# Shaping an antibody interface against a Nocardia DUF3263 protein

The target, a DUF3263 domain-containing protein from Nocardia: MNYDSSWVRSSMSQLGFLQSARSIDAELGPLIDFAIRWAPFGGADCGDLLISFGVGRRSFVEMVHAGLRPRRTDNQQVRWLKRRLLDALASAWHVDTAASPGSVR

The starting antibody Fv: VH: QVQLVQSGAEVKKPGSSVKVSCKASGYTFSKNVISWVRQAPGQGLEWMGRIGLLISNTNYAQKFQGRVTITADKSTSTAYMELSSLRSEDTAVYYCARVVDLSDHGFAILYWGQGTTVTVSS VL: QSVLTQPPSASGTPGQRVTISCSGSSSNIGAGGANWYQQLPGTAPKLLIYDNNKRPRGVPDRFSGSKSGTSASLAISGLQSEDEADYYCAAYDDSLEVWVFGGGIKLTVL

This is the structural model for those sequences.
């Protein structure tokens, strides 16, 4: 997938739709916004995550996944958008699941 | 420019709670994580926990889990640390502190409040 | 007690070079490196070194730092009487997801 400025604008519009549909917790909007904006760069580095959220990369991605989790009350359009964003962000942010618990990449 | 100004000294009885404030100033937009660090008399620095101001997410050192609560009021740029069930060993200077990114690969606790002395005595 | 281990004290004479050590682990100093703080009596800590060997603005270049594996060192050259203080190493621990400090070392200038 090509994470260019067009992809970012489209994904931000989709986040806005999910927010207006009240399908995600309002306080998690800035978290998902940040994840989208850093996707073209393969995610933010450890320092940016620590100074913005106080967490490492693994914890950050887990929080994004939790925030985009489908709800039972979501309609099919909302479910599709959440899945699309989840898959795209997981790919862009590369969580190293083979690393030891002490590794931030 | 960047300042962290803390509330005044407190004298507390064992079993009570204390809530210390930390008002941040000197910026209009920033990335914000506020940590709380304490120092008992004659002792070293001890990290207690932090709050990420963007989404109000908290993390506490295991030693303080269940007794410490860190909150923030974004409209006033003020963080709070509340410590409950106070004991004499909680007598310390309490600092709020801000982590910054000083270079591409460097991050550190750089800005410290002036400290708030909390004395727990019967 | 402290996740990072420092000797409790060190001493030197004016003009000498003093090296202060700090021992950590692969999840803290070995992962993200070390920072160093100076604390004068009755004051908040002051950052001397970040990212192992970098100085913030206003810190004299006679303060230097290094890292070897999971250990860090602070060196003070041209020792001065005002360098008499407590010195703390610090690091972010990726495993615990917390900031950790050494126990501090009291430097006496003789």
């Amino acid at each position: 997938m090509n994470y260019d400025s067009s992809w970012v604008r489209s994904s931000m519009s989709q986040l806005g739709f999910l927010q207006s549909a009240r399908s995600i917790d309002a306080e998690l909007g800035p978290l998902i916004d940040f994840a989208i904006r850093w996707a073209p760069f393969g995610g933010a580095d450890c320092g940016d995550l620590l100074i913005s959220f106080g967490v490492g990369r693994r914890s950050f991605v887990e929080m994004v996944h939790a925030g985009l989790r489908p709800r039972r009350t979501d309609n099919q359009q909302v479910r599709w958008l959440k899945r699309r964003l989840l898959d795209a962000l997981a790919s862009a942010w590369h969580v190293d699941t083979a690393a030891s618990p002490g590794s931030v990449r | 420019q960047v300042q962290l100004v803390q509330s005044g000294a407190e004298v507390k009885k064992p079993g009570s709670s204390v809530k210390v404030s930390c008002k941040a100033s000197g910026y209009t937009f920033s990335k914000n994580v506020i940590s709380w660090v304490r120092q008992a008399p004659g002792q070293g620095l001890e990290w207690m926990g932090r709050i990420g101001l963007l989404i109000s997410n908290t993390n506490y050192a295991q030693k303080f889990q269940g007794r410490v609560t860190i909150t923030a009021d974004k409209s006033t740029s003020t963080a709070y640390m509340e410590l409950s069930s106070l004991r004499s060993e909680d007598t310390a200077v309490y600092y709020c502190a801000r982590v910054v990114d000083l270079s591409d690969h460097g991050f550190a606790i750089l800005y410290w409040g002036q400290g708030t002395t909390v004395t727990v005595s019967s | 007690q402290s996740v990072l281990t420092q000797p409790p004290s060190a001493s030197g004479t004016p003009g000498q070079r003093v090296t202060i050590s700090c021992s950590g682990s692969s999840s803290n100093i070995g992962a993200g490196g070390a920072n160093w703080y100076q604390q004068l009596p009755g004051t908040a800590p002051k950052l001397l070194i970040y990212d192992n060997n970098k100085r913030p603005r206003g810190v004299p270049d006679r303060f230097s730092g290094s890292k070897s594996g999971t250990s860090a060192s602070l060196a003070i050259s041209g020792l001065q009487s005002e360098d008499e203080a407590d010195y703390y190493c610090a690091a972010y621990d990726d495993s615990l997801e917390v900031w950790v400090f050494g126990g501090g070392i009291k430097l006496t200038v003789l």

The site is mostly helical. At its centre, target Cys46, Gly47, Leu50, Ile51 and Phe53 offer a largely nonpolar surface beside the acidic Asp48. A loop from Gly54 to Val55 and Gly56 leads to a helix bearing Arg58, Ser59 and Met63, while Pro30 and Leu31 form another edge.

Residues are numbered sequentially along each chain, not by an antibody convention. Each variant is compared with the parent, the best design so far. All structures and changes in binding described here are predictions, not measurements.

## The light-chain loops and their surroundings

The light-chain S27G variant is predicted to keep the binding strength of the parent. Neither serine nor glycine at this CDR-L1 position makes a lasting contact with the target, and the parent stays.

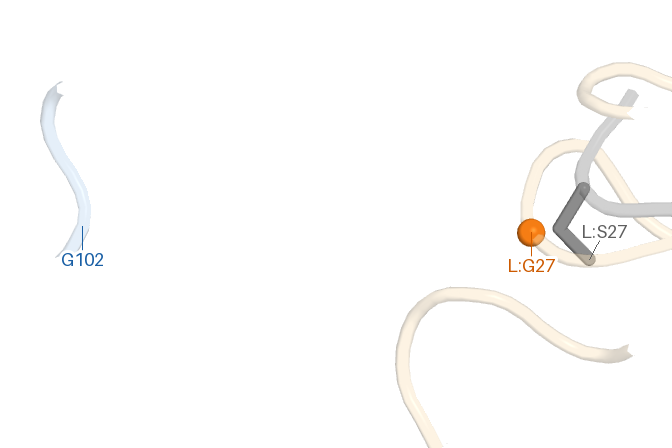
Light-chain S27G with target Gly102; close-ups show the old side chain in gray, the new one in orange and target residues in blue. The close-ups each come from a single predicted structure, whose polar contacts are dashed; the description keeps to bonds found in a majority of the models.

With light-chain D94E, the modelled association seems to hold. Asp94 in CDR-L3 has no stable partner, and the longer glutamate only grazes target Cys46. Aspartate is retained.

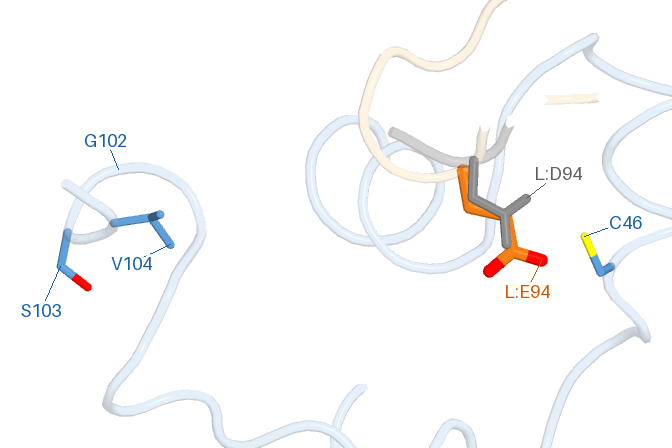
Light-chain D94E with target Cys46, Gly102, Ser103 and Val104.

Judged against the parent, the light-chain Y92P variant's predicted hold is far looser. Tyr92 in CDR-L3 rests against target Leu50, whereas the proline variant cannot be placed reliably. Proline removes the aromatic ring and constrains the backbone, and either could explain the loss.

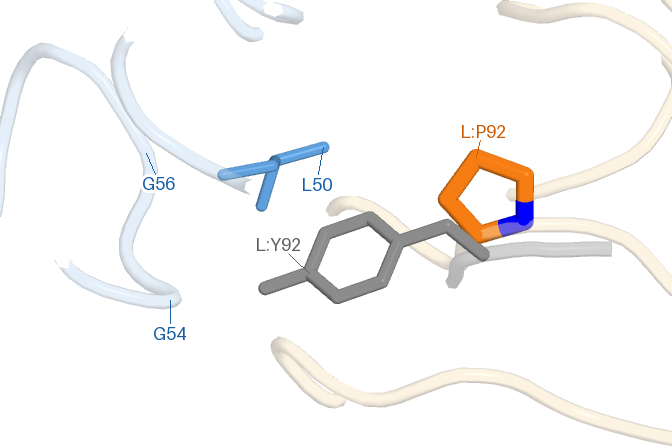
Light-chain Y92P laid onto the parent's pose, with target Leu50, Gly54 and Gly56.

For computed binding, heavy-chain K31L with light-chain S27H/A31S is very harmful. Heavy-chain Lys31 in CDR-H1 only brushes target Ile51 and Ser52, and neither light-chain residue has a steady contact. The variant's binding geometry is uncertain, and these sparse contacts do not explain the drop.

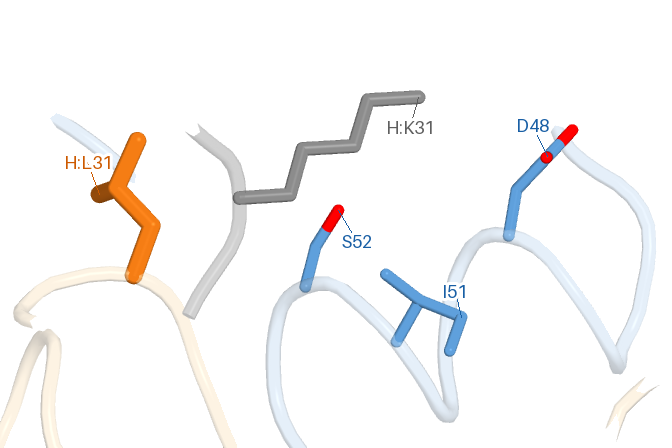
Heavy-chain K31L with target Asp48, Ile51 and Ser52.

Put simply, light-chain G32H is expected to make the binder stick more tightly. Glycine offers the target nothing at this CDR-L1 position, while the histidine ring lies against target Cys46, probably extending the buried surface. Heavy-chain Leu54 also picks up target Ser52. This variant becomes the parent.

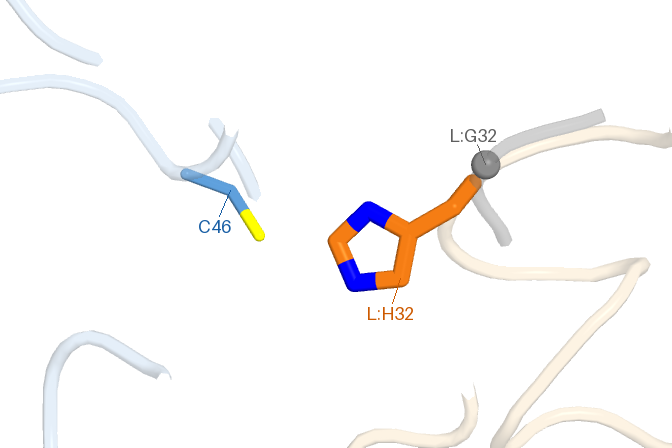
Light-chain G32H with target Cys46.

## Around target Leu50 and Ile51

The modelled interaction of the heavy-chain N32G/D101L/I109L variant gains strength over the parent. Asp101 in CDR-H3 touches target Ile51 but puts a negative charge near target Asp48. Leucine removes that charge and covers both Gly47 and Ile51. Elsewhere in the heavy chain, position 32 stays marginal, position 109 stays out of contact, and Val99 gains target Ile51, although packing on target Ser52 and Leu28 is lost. Relief of repulsion is a plausible cause, but the replacements are not tested separately. All three carry forward.

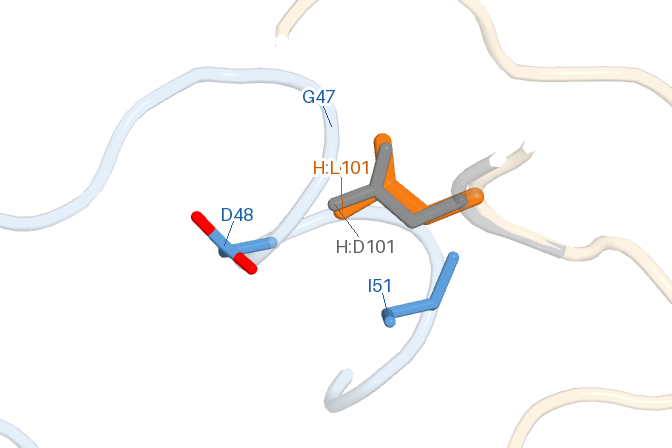
Heavy-chain D101L with target Gly47, Asp48 and Ile51.

With heavy-chain G32L and light-chain Y92L/E97I, the predicted association deteriorates sharply. No dependable arrangement of the complex emerges. In the parent, light-chain Tyr92 meets target Leu50 and light-chain Glu97 hydrogen-bonds to target Ser59, which an isoleucine side chain cannot do. Heavy-chain Leu32 also adds bulk near target Ile51 and Ser52. Any of these changes may contribute.

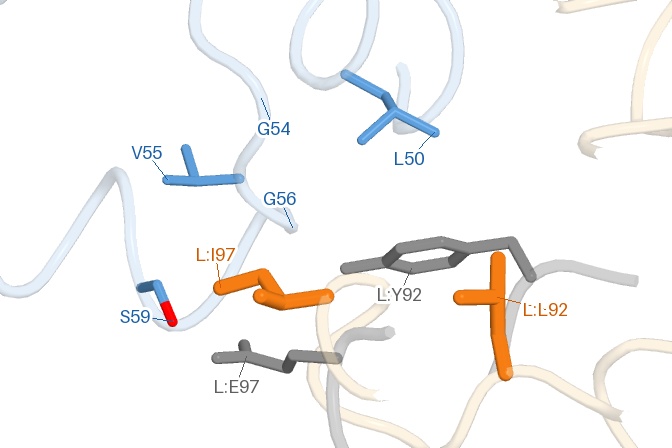
Light-chain Y92L/E97I with target Leu50, Val55, Gly56 and Ser59.

Against the parent, the heavy-chain V33T/N57R/L101D variant's computed hold is looser. Thr33 in CDR-H1 hydrogen-bonds to the backbone of target Leu50, Ile51 and Gly54, but gives up valine's contact with Phe53. Arg57 in CDR-H2 reaches target Val55 and keeps Met63, yet loses asparagine's bond to the Phe53 backbone. Asp101 restores the like charge near target Asp48. The added hydrogen bonds apparently fail to offset these costs.

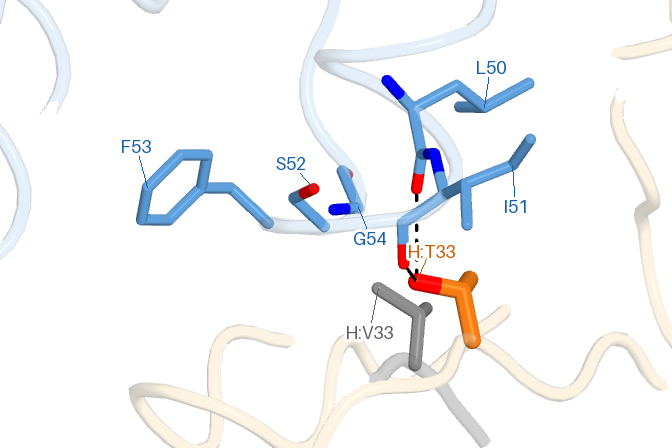
Heavy-chain V33T with target Leu50 through Gly54.

## From target Cys46 to Ser59

For predicted binding, light-chain Y92W/E97D is beneficial. Where tyrosine meets only target Leu50, the larger tryptophan spans Cys46, Leu50 and Val55. The shorter Asp97 keeps the hydrogen bond to target Ser59 and adds one to the Gly56 backbone. Broader nonpolar coverage and a better-placed carboxylate may both help, and the pair enters the parent.

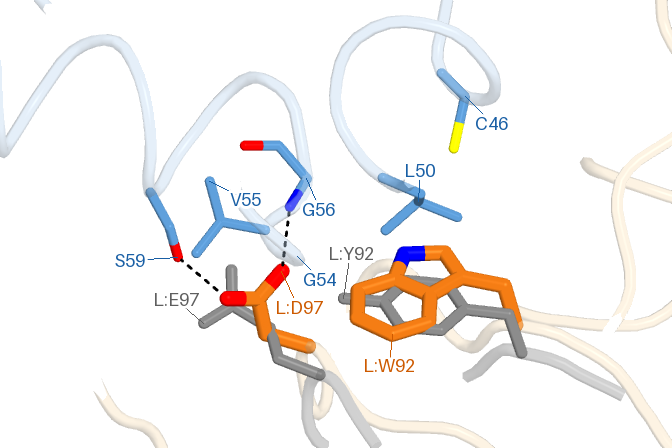
Light-chain Y92W/E97D with target Cys46, Leu50, Val55, Gly56 and Ser59.

Heavy-chain F107K with light-chain W92F is expected to make the binder stick much less tightly. Heavy-chain Phe107 in CDR-H3 covers target Cys46, Gly47 and Leu50, overlapping the patch under light-chain Trp92. Each new side chain retains only Leu50. A smaller ring and a charged lysine probably cover this nonpolar surface poorly.

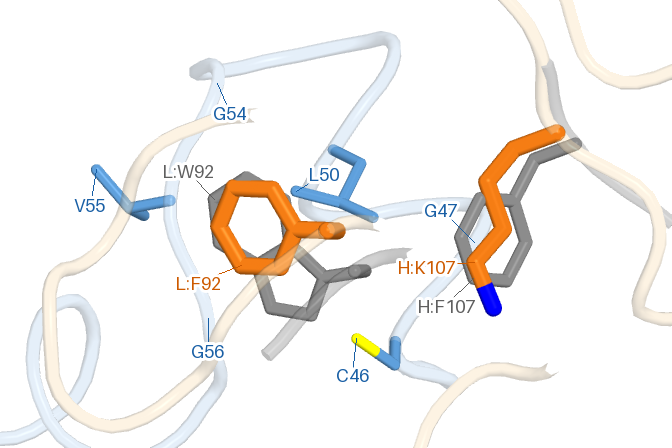
Heavy-chain F107K and light-chain W92F with target Cys46, Gly47, Leu50 and Val55.

## The heavy-chain loops along the central helix

The heavy-chain R50H/L54I/N57G variant loses a great deal of predicted strength against the parent. Within CDR-H2, His50 preserves arginine's bond to the target Gly54 backbone, Ile54 trades target Pro30 for Ser52, and Gly57 loses both target Phe53 and Met63. Heavy-chain Val33 and Phe107 and light-chain Trp92 also shed contacts, suggesting a disturbance that spreads across the interface.

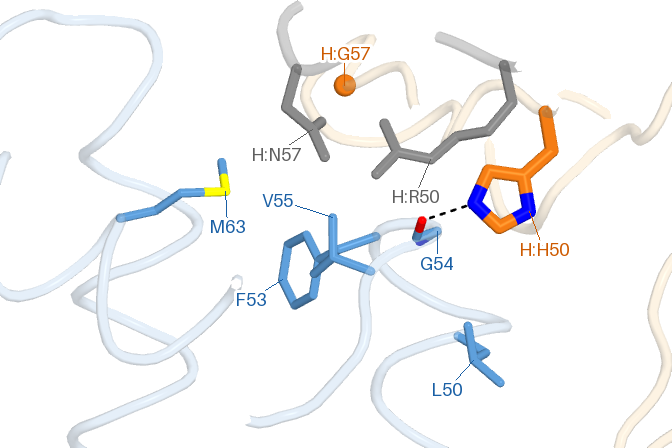
Heavy-chain R50H/N57G with target Phe53, Gly54, Val55 and Met63.

With heavy-chain F107H, the modelled association seems to deteriorate. Histidine still meets target Gly47 and Leu50, but both it and light-chain Trp92 lose Cys46. This single replacement suggests that a ring alone is not enough, and that phenylalanine's greater size or nonpolar character matters.

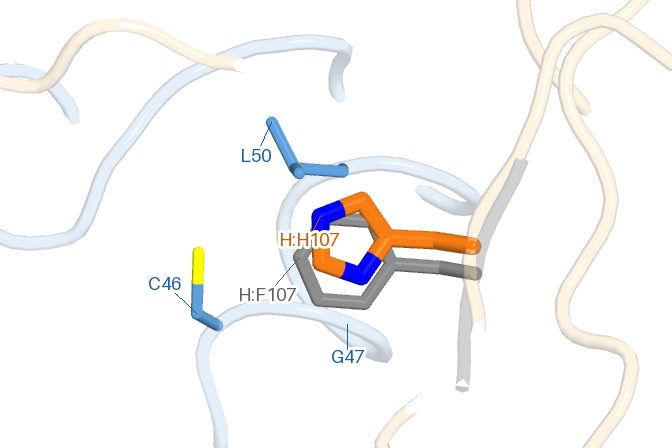
Heavy-chain F107H with target Cys46, Gly47 and Leu50.

Compared with the parent, the heavy-chain G52Q variant's predicted grip is much looser. Gly52 in CDR-H2 just skims target Phe53, and the glutamine variant has no well-defined placement. There may be no room for a long side chain, or the loop may need glycine's backbone freedom.

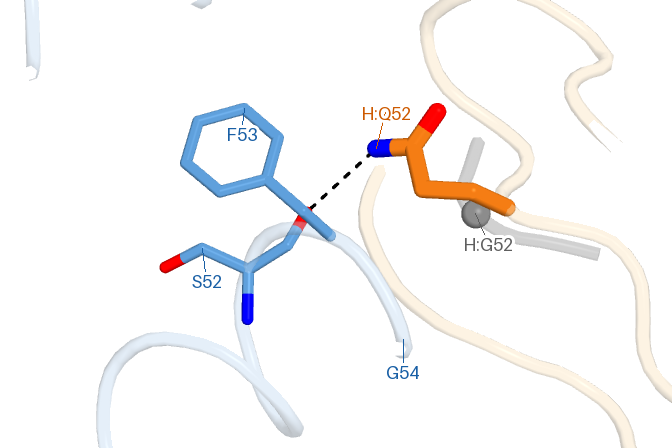
Heavy-chain G52Q with target Ser52, Phe53 and Gly54.

For computed binding, heavy-chain V33Y/V100I with light-chain W92Y is very damaging. Heavy-chain Tyr33 exchanges target Ile51 and Phe53 for Leu50, position 100 still only grazes Ile51, and light-chain Tyr92 misses target Val55. Heavy-chain Leu54 and Ile55 both leave target Pro30, and Ile55 also leaves Phe53, perhaps because the bulky Tyr33 shifts the fit. New hydrogen bonds from heavy-chain Gly32 to target Ile51 and heavy-chain His105 to target Asp45 do not rescue the variant.

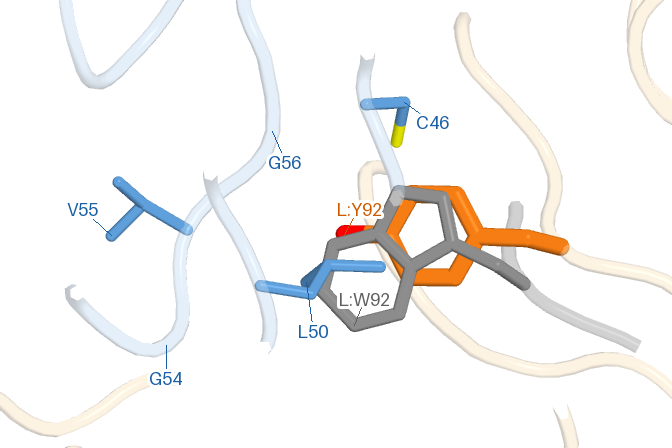
Light-chain W92Y with target Cys46, Leu50 and Val55.

In plain terms, heavy-chain G32S/N57T is predicted to make the binder stick less tightly. Ser32, like glycine, scarcely reaches target Ile51. Thr57 keeps the bond to the target Phe53 backbone but loses Met63, while heavy-chain Leu54 loses target Pro30 and light-chain Trp92 loses target Val55. The thinner packing is a likely cause.

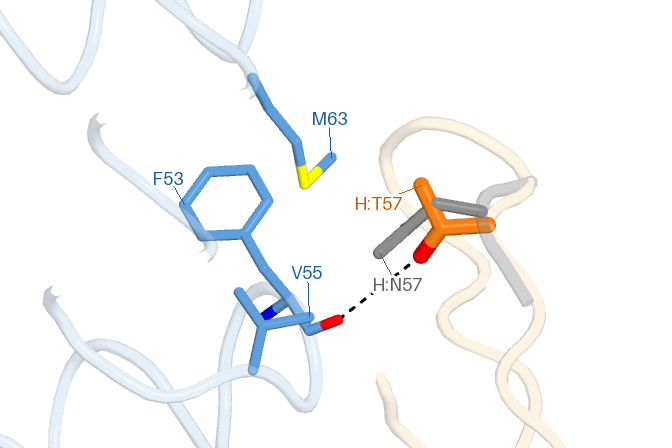
Heavy-chain N57T with target Phe53, Val55 and Met63.

## The interface as a whole

The best design combines heavy-chain N32G/D101L/I109L with light-chain G32H/Y92W/E97D. Its interface is modelled with confidence, and its predicted binding is far better than that of the start.

Its sequence: VH: QVQLVQSGAEVKKPGSSVKVSCKASGYTFSKGVISWVRQAPGQGLEWMGRIGLLISNTNYAQKFQGRVTITADKSTSTAYMELSSLRSEDTAVYYCARVVLLSDHGFALLYWGQGTTVTVSS VL: QSVLTQPPSASGTPGQRVTISCSGSSSNIGAHGANWYQQLPGTAPKLLIYDNNKRPRGVPDRFSGSKSGTSASLAISGLQSEDEADYYCAAWDDSLDVWVFGGGIKLTVL

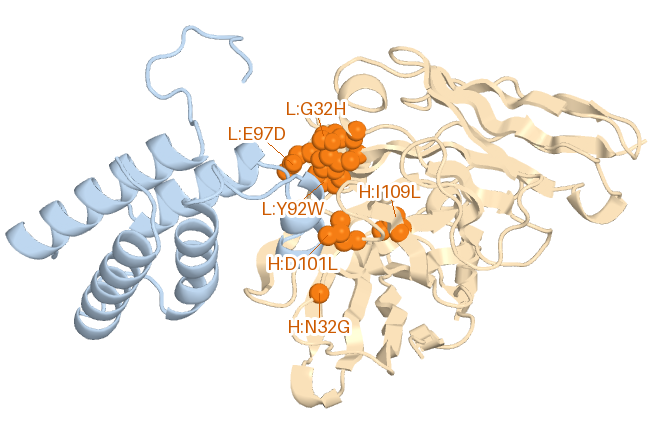
The whole complex, with the target pale blue, the binder pale orange and side chains that differ from the start as orange spheres.

The predictions favor broad nonpolar coverage of the target's central helix. Large aromatics, light-chain Trp92 and heavy-chain Phe107, share target Cys46 and Leu50, with light-chain His32 adding a ring against Cys46. Aliphatic heavy-chain Val33, Val99 and Leu101 surround target Ile51, while heavy-chain Leu54 and Ile55 cover target Pro30 and Phe53.

Around this core, the favored polar groups often bond to the target's backbone: heavy-chain Arg50 to Gly54, heavy-chain Asn57 to Phe53, and light-chain Asp97 to Gly56, alongside its bond to Ser59.

Single replacements argue against proline at light-chain 92, histidine at heavy-chain 107 and glutamine at heavy-chain 52. Combined replacements suggest, less directly, avoiding negative charge near target Asp48, bulk at heavy-chain 33, smaller rings at light-chain 92, and hydrogen bonds gained at the expense of packing on target Pro30 and Phe53.